User: A lone tryptophan sits among the strands that form this site on a DUF2796 domain-containing protein from Marinobacter. What suits such a surface?

Target: MKFQYPITLISILTLGLYSVSTVAQQNLQAHQHGMAELQVAISGEQIDVLLLSPAYNLVGYEHPPRSAEQHQTLESAVAWLKHTALVDTPHQQCTPEQSHVLTSWNDQHADHHGHGHDHDHDSSGHSDIEIIQRLHCPGLSDINELQTELFDRFPGVEKLKAQWVSPQGQNGARLSPGKHRFQLGR

Starting 69-residue minibinder: QPLATDEELARLRERFRELFRILSGESPEDDNDDDEYIDFPNSDPALIQELFDTFILYRDQVRARANAQ

Predicted structure:
């Protein structure tokens, strides 16, 4: 028998099957990065806002913060999200009356008590950050345009699907760094 | 007043998000690279009212749960 690799060929085929599964999973995650969703309810001088984003877009990671730098990045992001109107009028007349930041971390590393260095993966759990705001906007009835500073503050947000509802109806727009304003319509 | 469970909160969020999709006519499988604005071909007043009420209920529950902690 030559040692020209009959067993080696079988091993290569087995590894190939596992690799295919991993690639498919990574492609699904890549399509979600850079995209966030903004949903808005408008009534009188009040705006209610929901922002939903993969955590990666806002902080650059998908797990609870581990390093001092990651803690500072999250704290800075949360402070901005709590104190900045996620949509605003052209004259910046909106003030957050309430703002809540909810994190949904991938919890697959909950089994380590002593903060073991958890590198388990590429498993597909993703982490999200959700922000709920109630805004007071004096003079909103005279306003036909809203804008967002999200793209300037969070370069990781490349596209934002915005939808809004009022007692008169619903509308929507796809926003980006060069297109951060949208018309309410009449 | 009783607080919503995690499962109840998730159902509220999913429902008003689904209503946004229904009213816009958006399909998950459609490749909609058309333009910057989402058309709203469906203007059913009952669905619009449900969307508004469900969104506000979700916000109120998130606030109530945050205040209880």
């Amino acid at each position: 028998m030559k040692f020209q690799y009959p067993i080696t060929l079988i091993s290569i085929l087995t590894l190939g099957l596992y690799s295919v599964s991993t690639v498919a999973q990574q492609n699904l995650q890549a399509h979600q990065h850079g995209m966030a969703e903004l949903q808005v309810a408008i009534s009188g001088e009040q705006i209610d806002v929901l922002l939903l984003s993969p955590a990666y877009n806002l902080v650059g990671y998908e797990h609870p913060p581990r390093s001092a730098e990651q803690h500072q990045t999250l704290e800075s992001a949360v402070a901005w999200l709590k104190h900045t109107a996620l949509v605003d009028t052209p004259h910046q007349q909106c003030t957050p009356e309430q703002s809540h930041v909810l994190t949904s971390w991938n919890d697959q590393h909950a089994d380590h008590h002593g903060h073991g260095h958890d590198h388990d993966h590429d498993s597909s759990g993703h982490s999200d950050i959700e922000i709920i705001q109630r805004l007071h906007c004096p003079g909103l009835s005279d306003i036909n345009e809203l804008q967002t500073e999200l793209f300037d503050r969070f370069p990781g947000v490349e596209k934002l699907k915005a939808q809004w509802v009022s007692p008169q109806g619903q509308n929507g727009a796809r926003l980006s760094p060069g297109k951060h304003r949208f018309q309410l319509g009449r | 007043q009783p607080l919503a469970t995690d499962e109840e909160l998730a159902r509220l969020r999913e429902r008003f998000r689904e209503l946004f999709r229904i009213l816009s006519g958006e399909s998950p499988e459609d490749d909609n690279d058309d333009d910057e604005y989402i058309d709203f071909p469906n203007s059913d007043p009952a669905l619009i009212q449900e969307l508004f009420d469900t969104f506000i209920l979700y916000r109120d529950q998130v606030r109530a749960r945050a205040n209880a902690q």

Advisor: The binder meets those strands with two helices, a short strand and loops. Every structure and binding effect here is computed, not measured.

User: In the first trial, are F20W and F55M tolerated without loss of predicted affinity?

Advisor: No, predicted affinity is lost. In the binder's first helix, Trp20 adds a hydrogen bond to target Gln39 but loses Val165. In its second helix, Met55 gives up target Asp48, Val49 and Leu50, which the phenylalanine ring covered. Lost packing probably explains the decline, though either swap could be responsible.

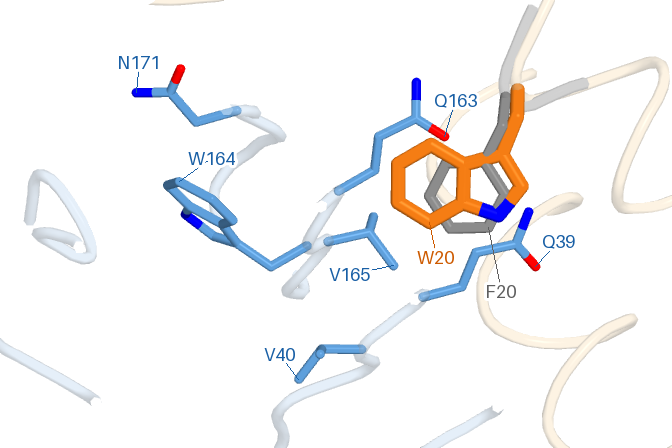
F20W near target Gln39, Gln163 and Trp164, with the old binder laid onto the new pose, the old side chain gray, the new orange and target residues blue. Throughout, dashed lines are the polar contacts of just the one model drawn; the discussion ignores those that don't recur across predictions.

User: What happens to modelled affinity when F16Y and Y37L are introduced?

Advisor: Modelled affinity falls, so the start remains the running best. Tyr16, in the binder's first helix, keeps target Leu50 and adds Gln39. Leu37 on the binder's strand only grazes the target, where tyrosine had no steady contact. Binder Phe20 loses target Trp164, but the contacts offer no clear cause.

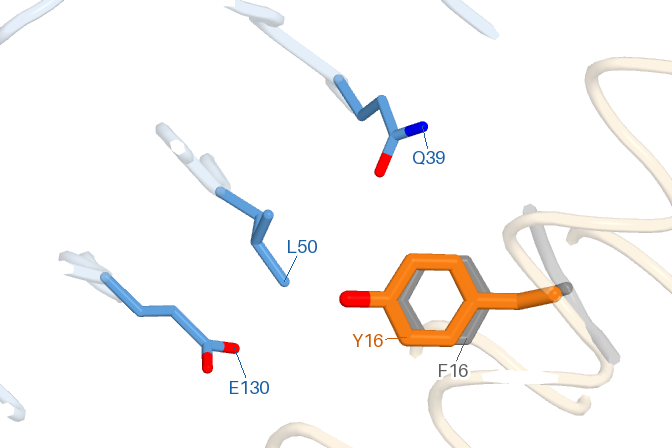
F16Y beside target Gln39, Leu50 and Glu130.

User: Say whether F40Y with V62L hurts or helps predicted binding.

Advisor: Neither: predicted binding is about the same, and the swaps are dropped. Tyr40, in a binder loop, adds target Gly172 to Gln170 and Asn171. Leu62, in the second helix, meets target His100, Leu102 and Ile132 just as valine did. These conservative swaps largely preserve the existing packing.

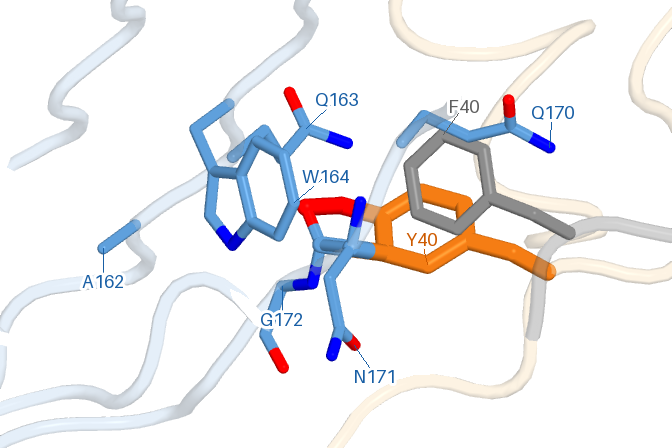
F40Y beside target Gln170, Asn171 and Gly172.

User: Is the R63F variant a predicted improvement over the running best?

Advisor: Yes, a predicted improvement, and it is carried forward. Arg63, late in the binder's second helix, touched target Gln98 and held its positive charge near target Arg134. Phenylalanine removes that likely repulsion and lies across target Gln98, Ser99, His100, Ile132, Gln133 and Arg134. This lone swap earns the credit, probably through both charge relief and broader packing.

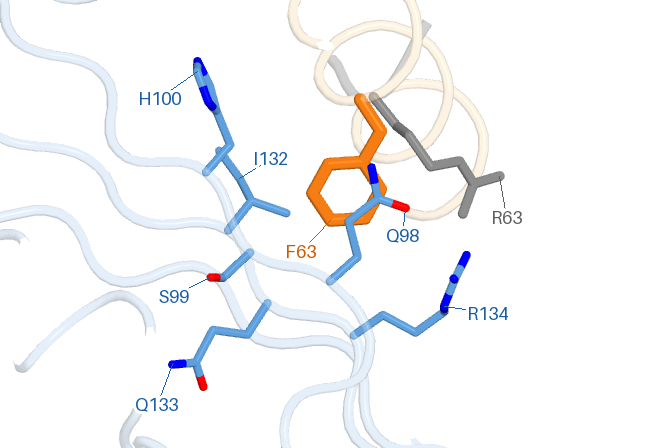
R63F with target Gln98, His100, Ile132 and Arg134.

User: Are D35E and F63W tolerated without loss of computed affinity?

Advisor: No, computed affinity drops. Binder loop residue 35 only brushes target Arg174 either way. Trp63 retains just Gln98 and Arg134 of phenylalanine's target partners, suggesting that the larger ring fits this patch poorly, although the trial does not isolate it.

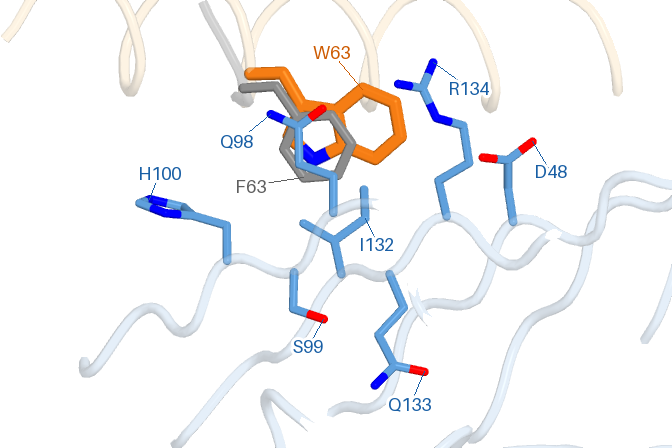
F63W with target Gln98, His100 and Arg134.

User: What happens to predicted affinity with S43H and F55D?

Advisor: Predicted affinity falls. Binder loop residue 43 stays at the fringe of target Gln170. Asp55, however, makes no steady contact where phenylalanine covered target Gln39, Ala41, Asp48, Val49 and Leu50, and the binder shifts position. A short, charged side chain plausibly suits neither the nonpolar surface nor the nearby acid.

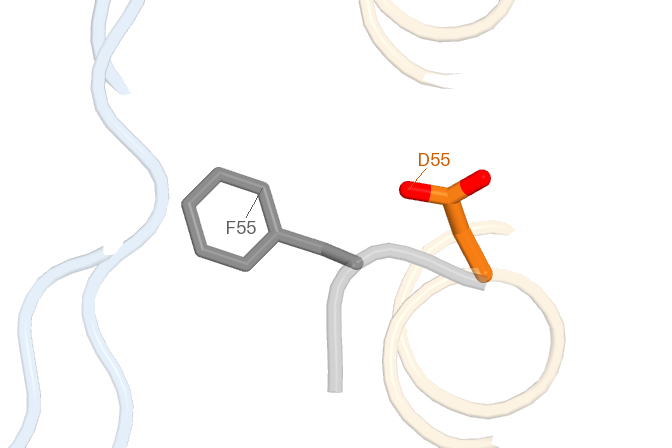
F55D, with the old binder laid onto the new pose and no target residue close enough to draw.

User: Say whether F16I with V62H hurts or helps modelled binding.

Advisor: It helps modelled binding, and both swaps join R63F in the running best. Binder Ile16 only skims target Leu50, against which phenylalanine rested. Binder His62 keeps valine's contacts with target His100 and Leu102, reaches Ile132 and hydrogen-bonds to His100. A ring that both packs and offers polar atoms may suit this mixed patch, but the credit belongs to the pair.

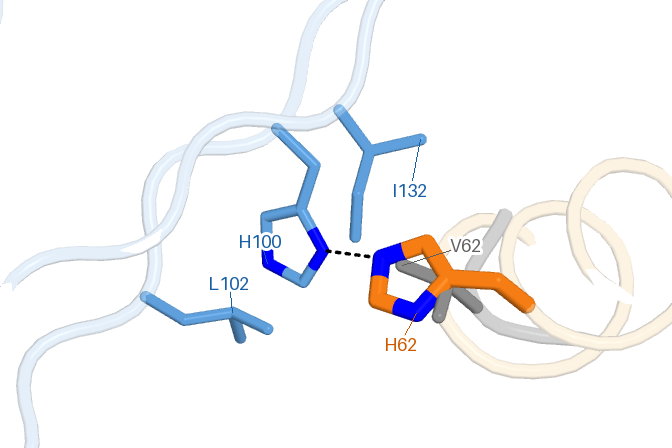
V62H among target His100, Leu102 and Ile132.

User: Is the variant with Y37W and F55W expected to improve on the running best?

Advisor: No, it's a predicted step backward. Binder residue 37 still only grazes target Arg174. Binder Trp55 keeps most of phenylalanine's partners, reaches target Ile132 and hydrogen-bonds to Gln39. The interface looks richer, so the contacts don't explain the decline.

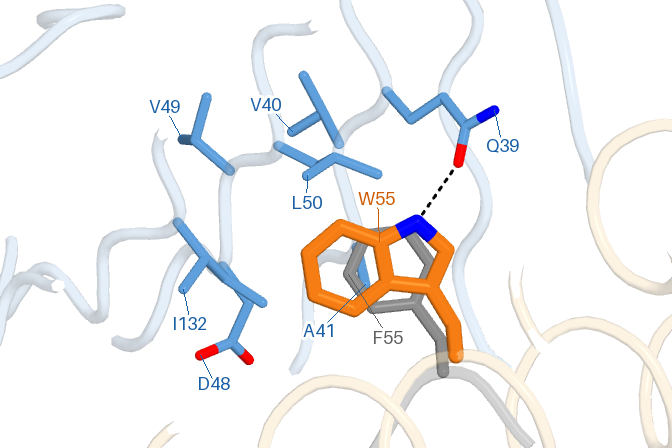
F55W with target Gln39, Ala41, Leu50 and Ile132.

User: Are E26D and N32E tolerated without loss of predicted affinity?

Advisor: Yes, with predicted affinity about unchanged, though neither loop swap is kept. The shorter binder Asp26 loses glutamate's salt bridges to target Lys161 and Arg174, and residue 32 loses its faint touch on Arg174. Those bridges may be worth little, as is common where water competes for charges.

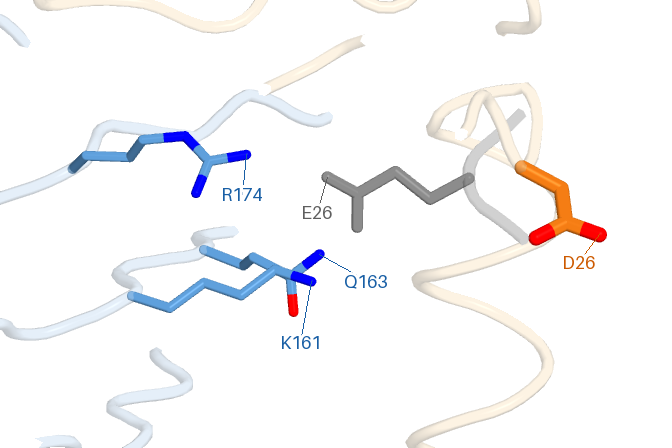
E26D near target Lys161 and Arg174.

User: What happens to computed affinity when D33Y and F52M are introduced?

Advisor: Computed affinity holds steady, and the running best stands. Binder loop residue 33 trades a salt bridge with target Lys159 for packing against Lys161. In the second helix, Met52 keeps target Ala41, Val165 and Ser166 but loses Ser43 and Pro167. The ring there may be dispensable, or the swaps may offset each other.

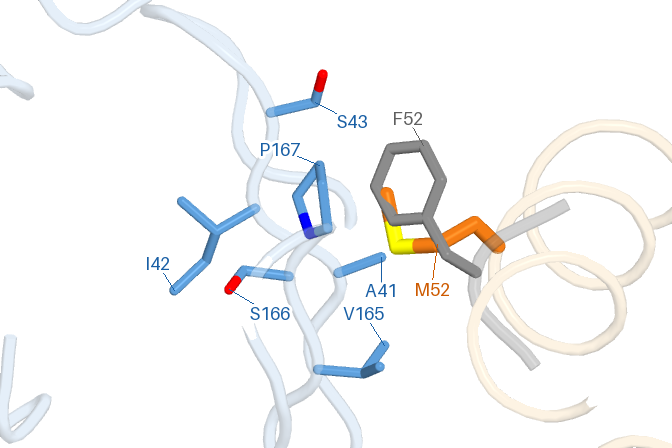
F52M beside target Ala41, Val165 and Ser166.

User: Say whether F40N hurts or helps predicted binding.

Advisor: Neither, by prediction, and it is not kept. Binder Phe40 lay against target Gln163, Gln170, Asn171 and Gly172, whereas asparagine hardly reaches Gln170. Binder Phe20 and Ser24 pick up contacts with that glutamine, which may compensate. With tyrosine also tolerated earlier, this loop position seems permissive.

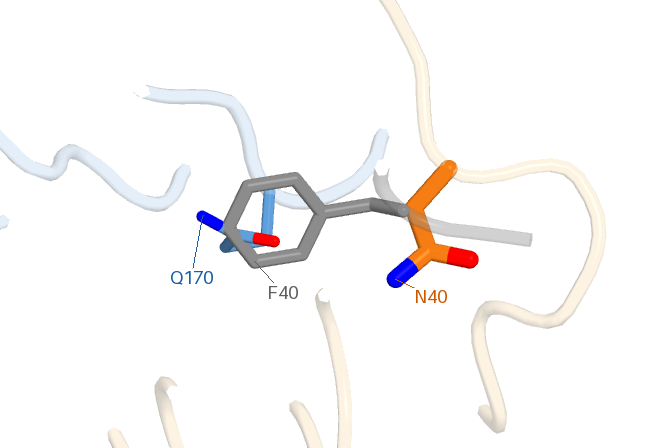
F40N near target Gln170, with the old binder laid onto the new pose.

User: Is the variant with F52Q and I56Y a predicted improvement over the running best?

Advisor: Yes, it is predicted to bind better, and both second-helix swaps are carried forward. Gln52 keeps only target Val165, while Tyr56 settles against target Ala41 and Asp48, which isoleucine scarcely reached. Elsewhere, binder Tyr37 gains packing with target Trp164 and a hydrogen bond to Asn171. Moving the ring one helical turn along may seat the binder better, but neither swap is tested alone.

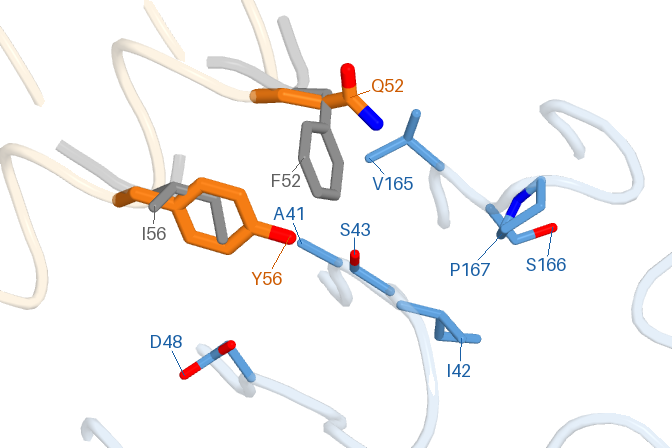
F52Q and I56Y with target Ala41, Asp48 and Val165.

User: Is L51Y tolerated without loss of modelled affinity?

Advisor: No, modelled affinity falls sharply. Leu51, in the binder's second helix, rested on target Val165. Tyrosine keeps that contact and hydrogen-bonds to target Gln39 and Gln163, but the binder shifts: its Arg13 and Ile16 leave target Leu50, and Arg13 loses its hydrogen bond to Gln39. The longer side chain seems to fit only by displacing other contacts.

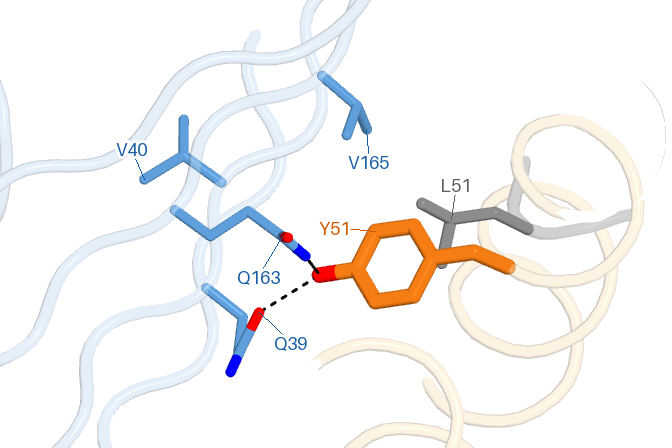
L51Y among target Gln39, Gln163 and Val165.

User: What happens to expected affinity with F20Y and Y37F?

Advisor: Expected affinity falls. Binder Tyr20 keeps phenylalanine's partners, adds target Val165 and hydrogen-bonds to the backbone of Val40. Binder Phe37, lacking the hydroxyl, loses hydrogen bonds to target Asn171 and the Gln183 backbone, along with packing against Trp164. That loss may outweigh the new contacts, though burying a hydroxyl at position 20 could also carry a cost.

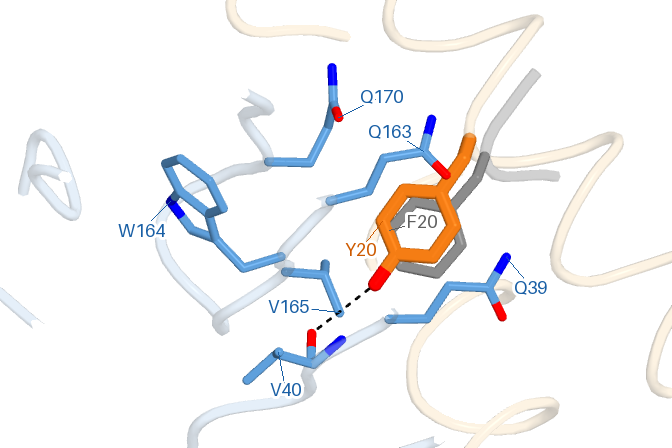
F20Y with target Gln39, Val40, Trp164 and Val165.

User: Say whether D35P hurts or helps computed binding.

Advisor: Neither: computed binding is on par, and the swap is dropped. Binder Asp35 made a backbone hydrogen bond to target Arg174, which proline merely brushes. Binder Tyr37 also loses its hydrogen bond to target Asn171, so neither bond appears essential.

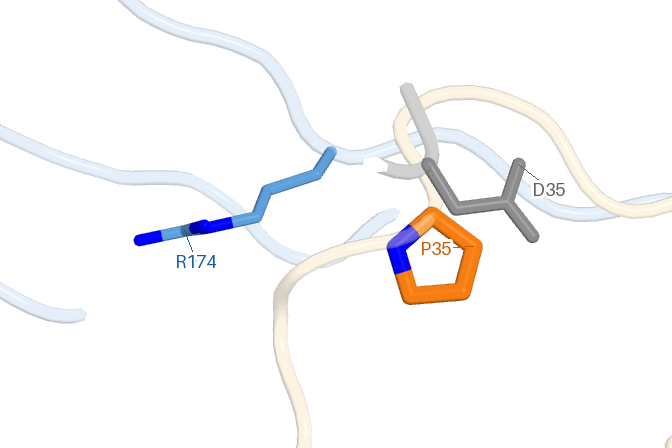
D35P beside target Arg174.

User: Which design is best overall?

Advisor: The one carrying F16I, F52Q, I56Y, V62H and R63F. It is predicted to bind far better than the start, with a confidently modelled interface.

Its sequence: QPLATDEELARLRERIRELFRILSGESPEDDNDDDEYIDFPNSDPALIQELQDTFYLYRDQHFARANAQ

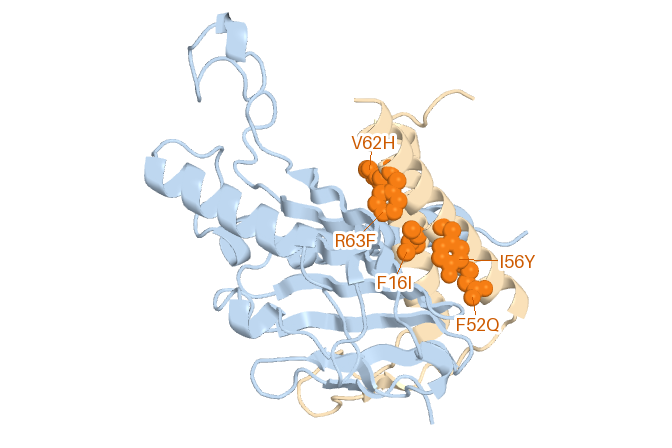
The whole final complex, with the target pale blue, the binder pale orange and side chains that differ from the start as orange spheres.

User: What does this target want from a binder?

Advisor: The predictions favor a second helix that lays rings across the target's strands. The clearest case is binder Phe63, in place of a positive charge beside target Arg134. Binder Phe55 covers the patch around target Ala41 and Leu50; methionine, aspartate and tryptophan there each fare worse, always alongside another swap. Paired swaps also support polar rings at binder positions 56, beside target Asp48, and 62, beside target His100, together with the smaller Gln52 and Ile16.

Elsewhere on the binder, they favor a compact Leu51 against target Val165 and, less certainly, Phe20 and Tyr37 against target Trp164. Binder Arg13, Arg17 and Arg59 form salt bridges with target Glu130, Glu37 and Asp48 respectively, though no trial tests them. The loops tolerate several swaps without gain.

The predictions argue most strongly against tyrosine at binder position 51, and more tentatively against tryptophan at 20, 55 or 63. They favor side chains that fit the existing pose over bulk added for another hydrogen bond.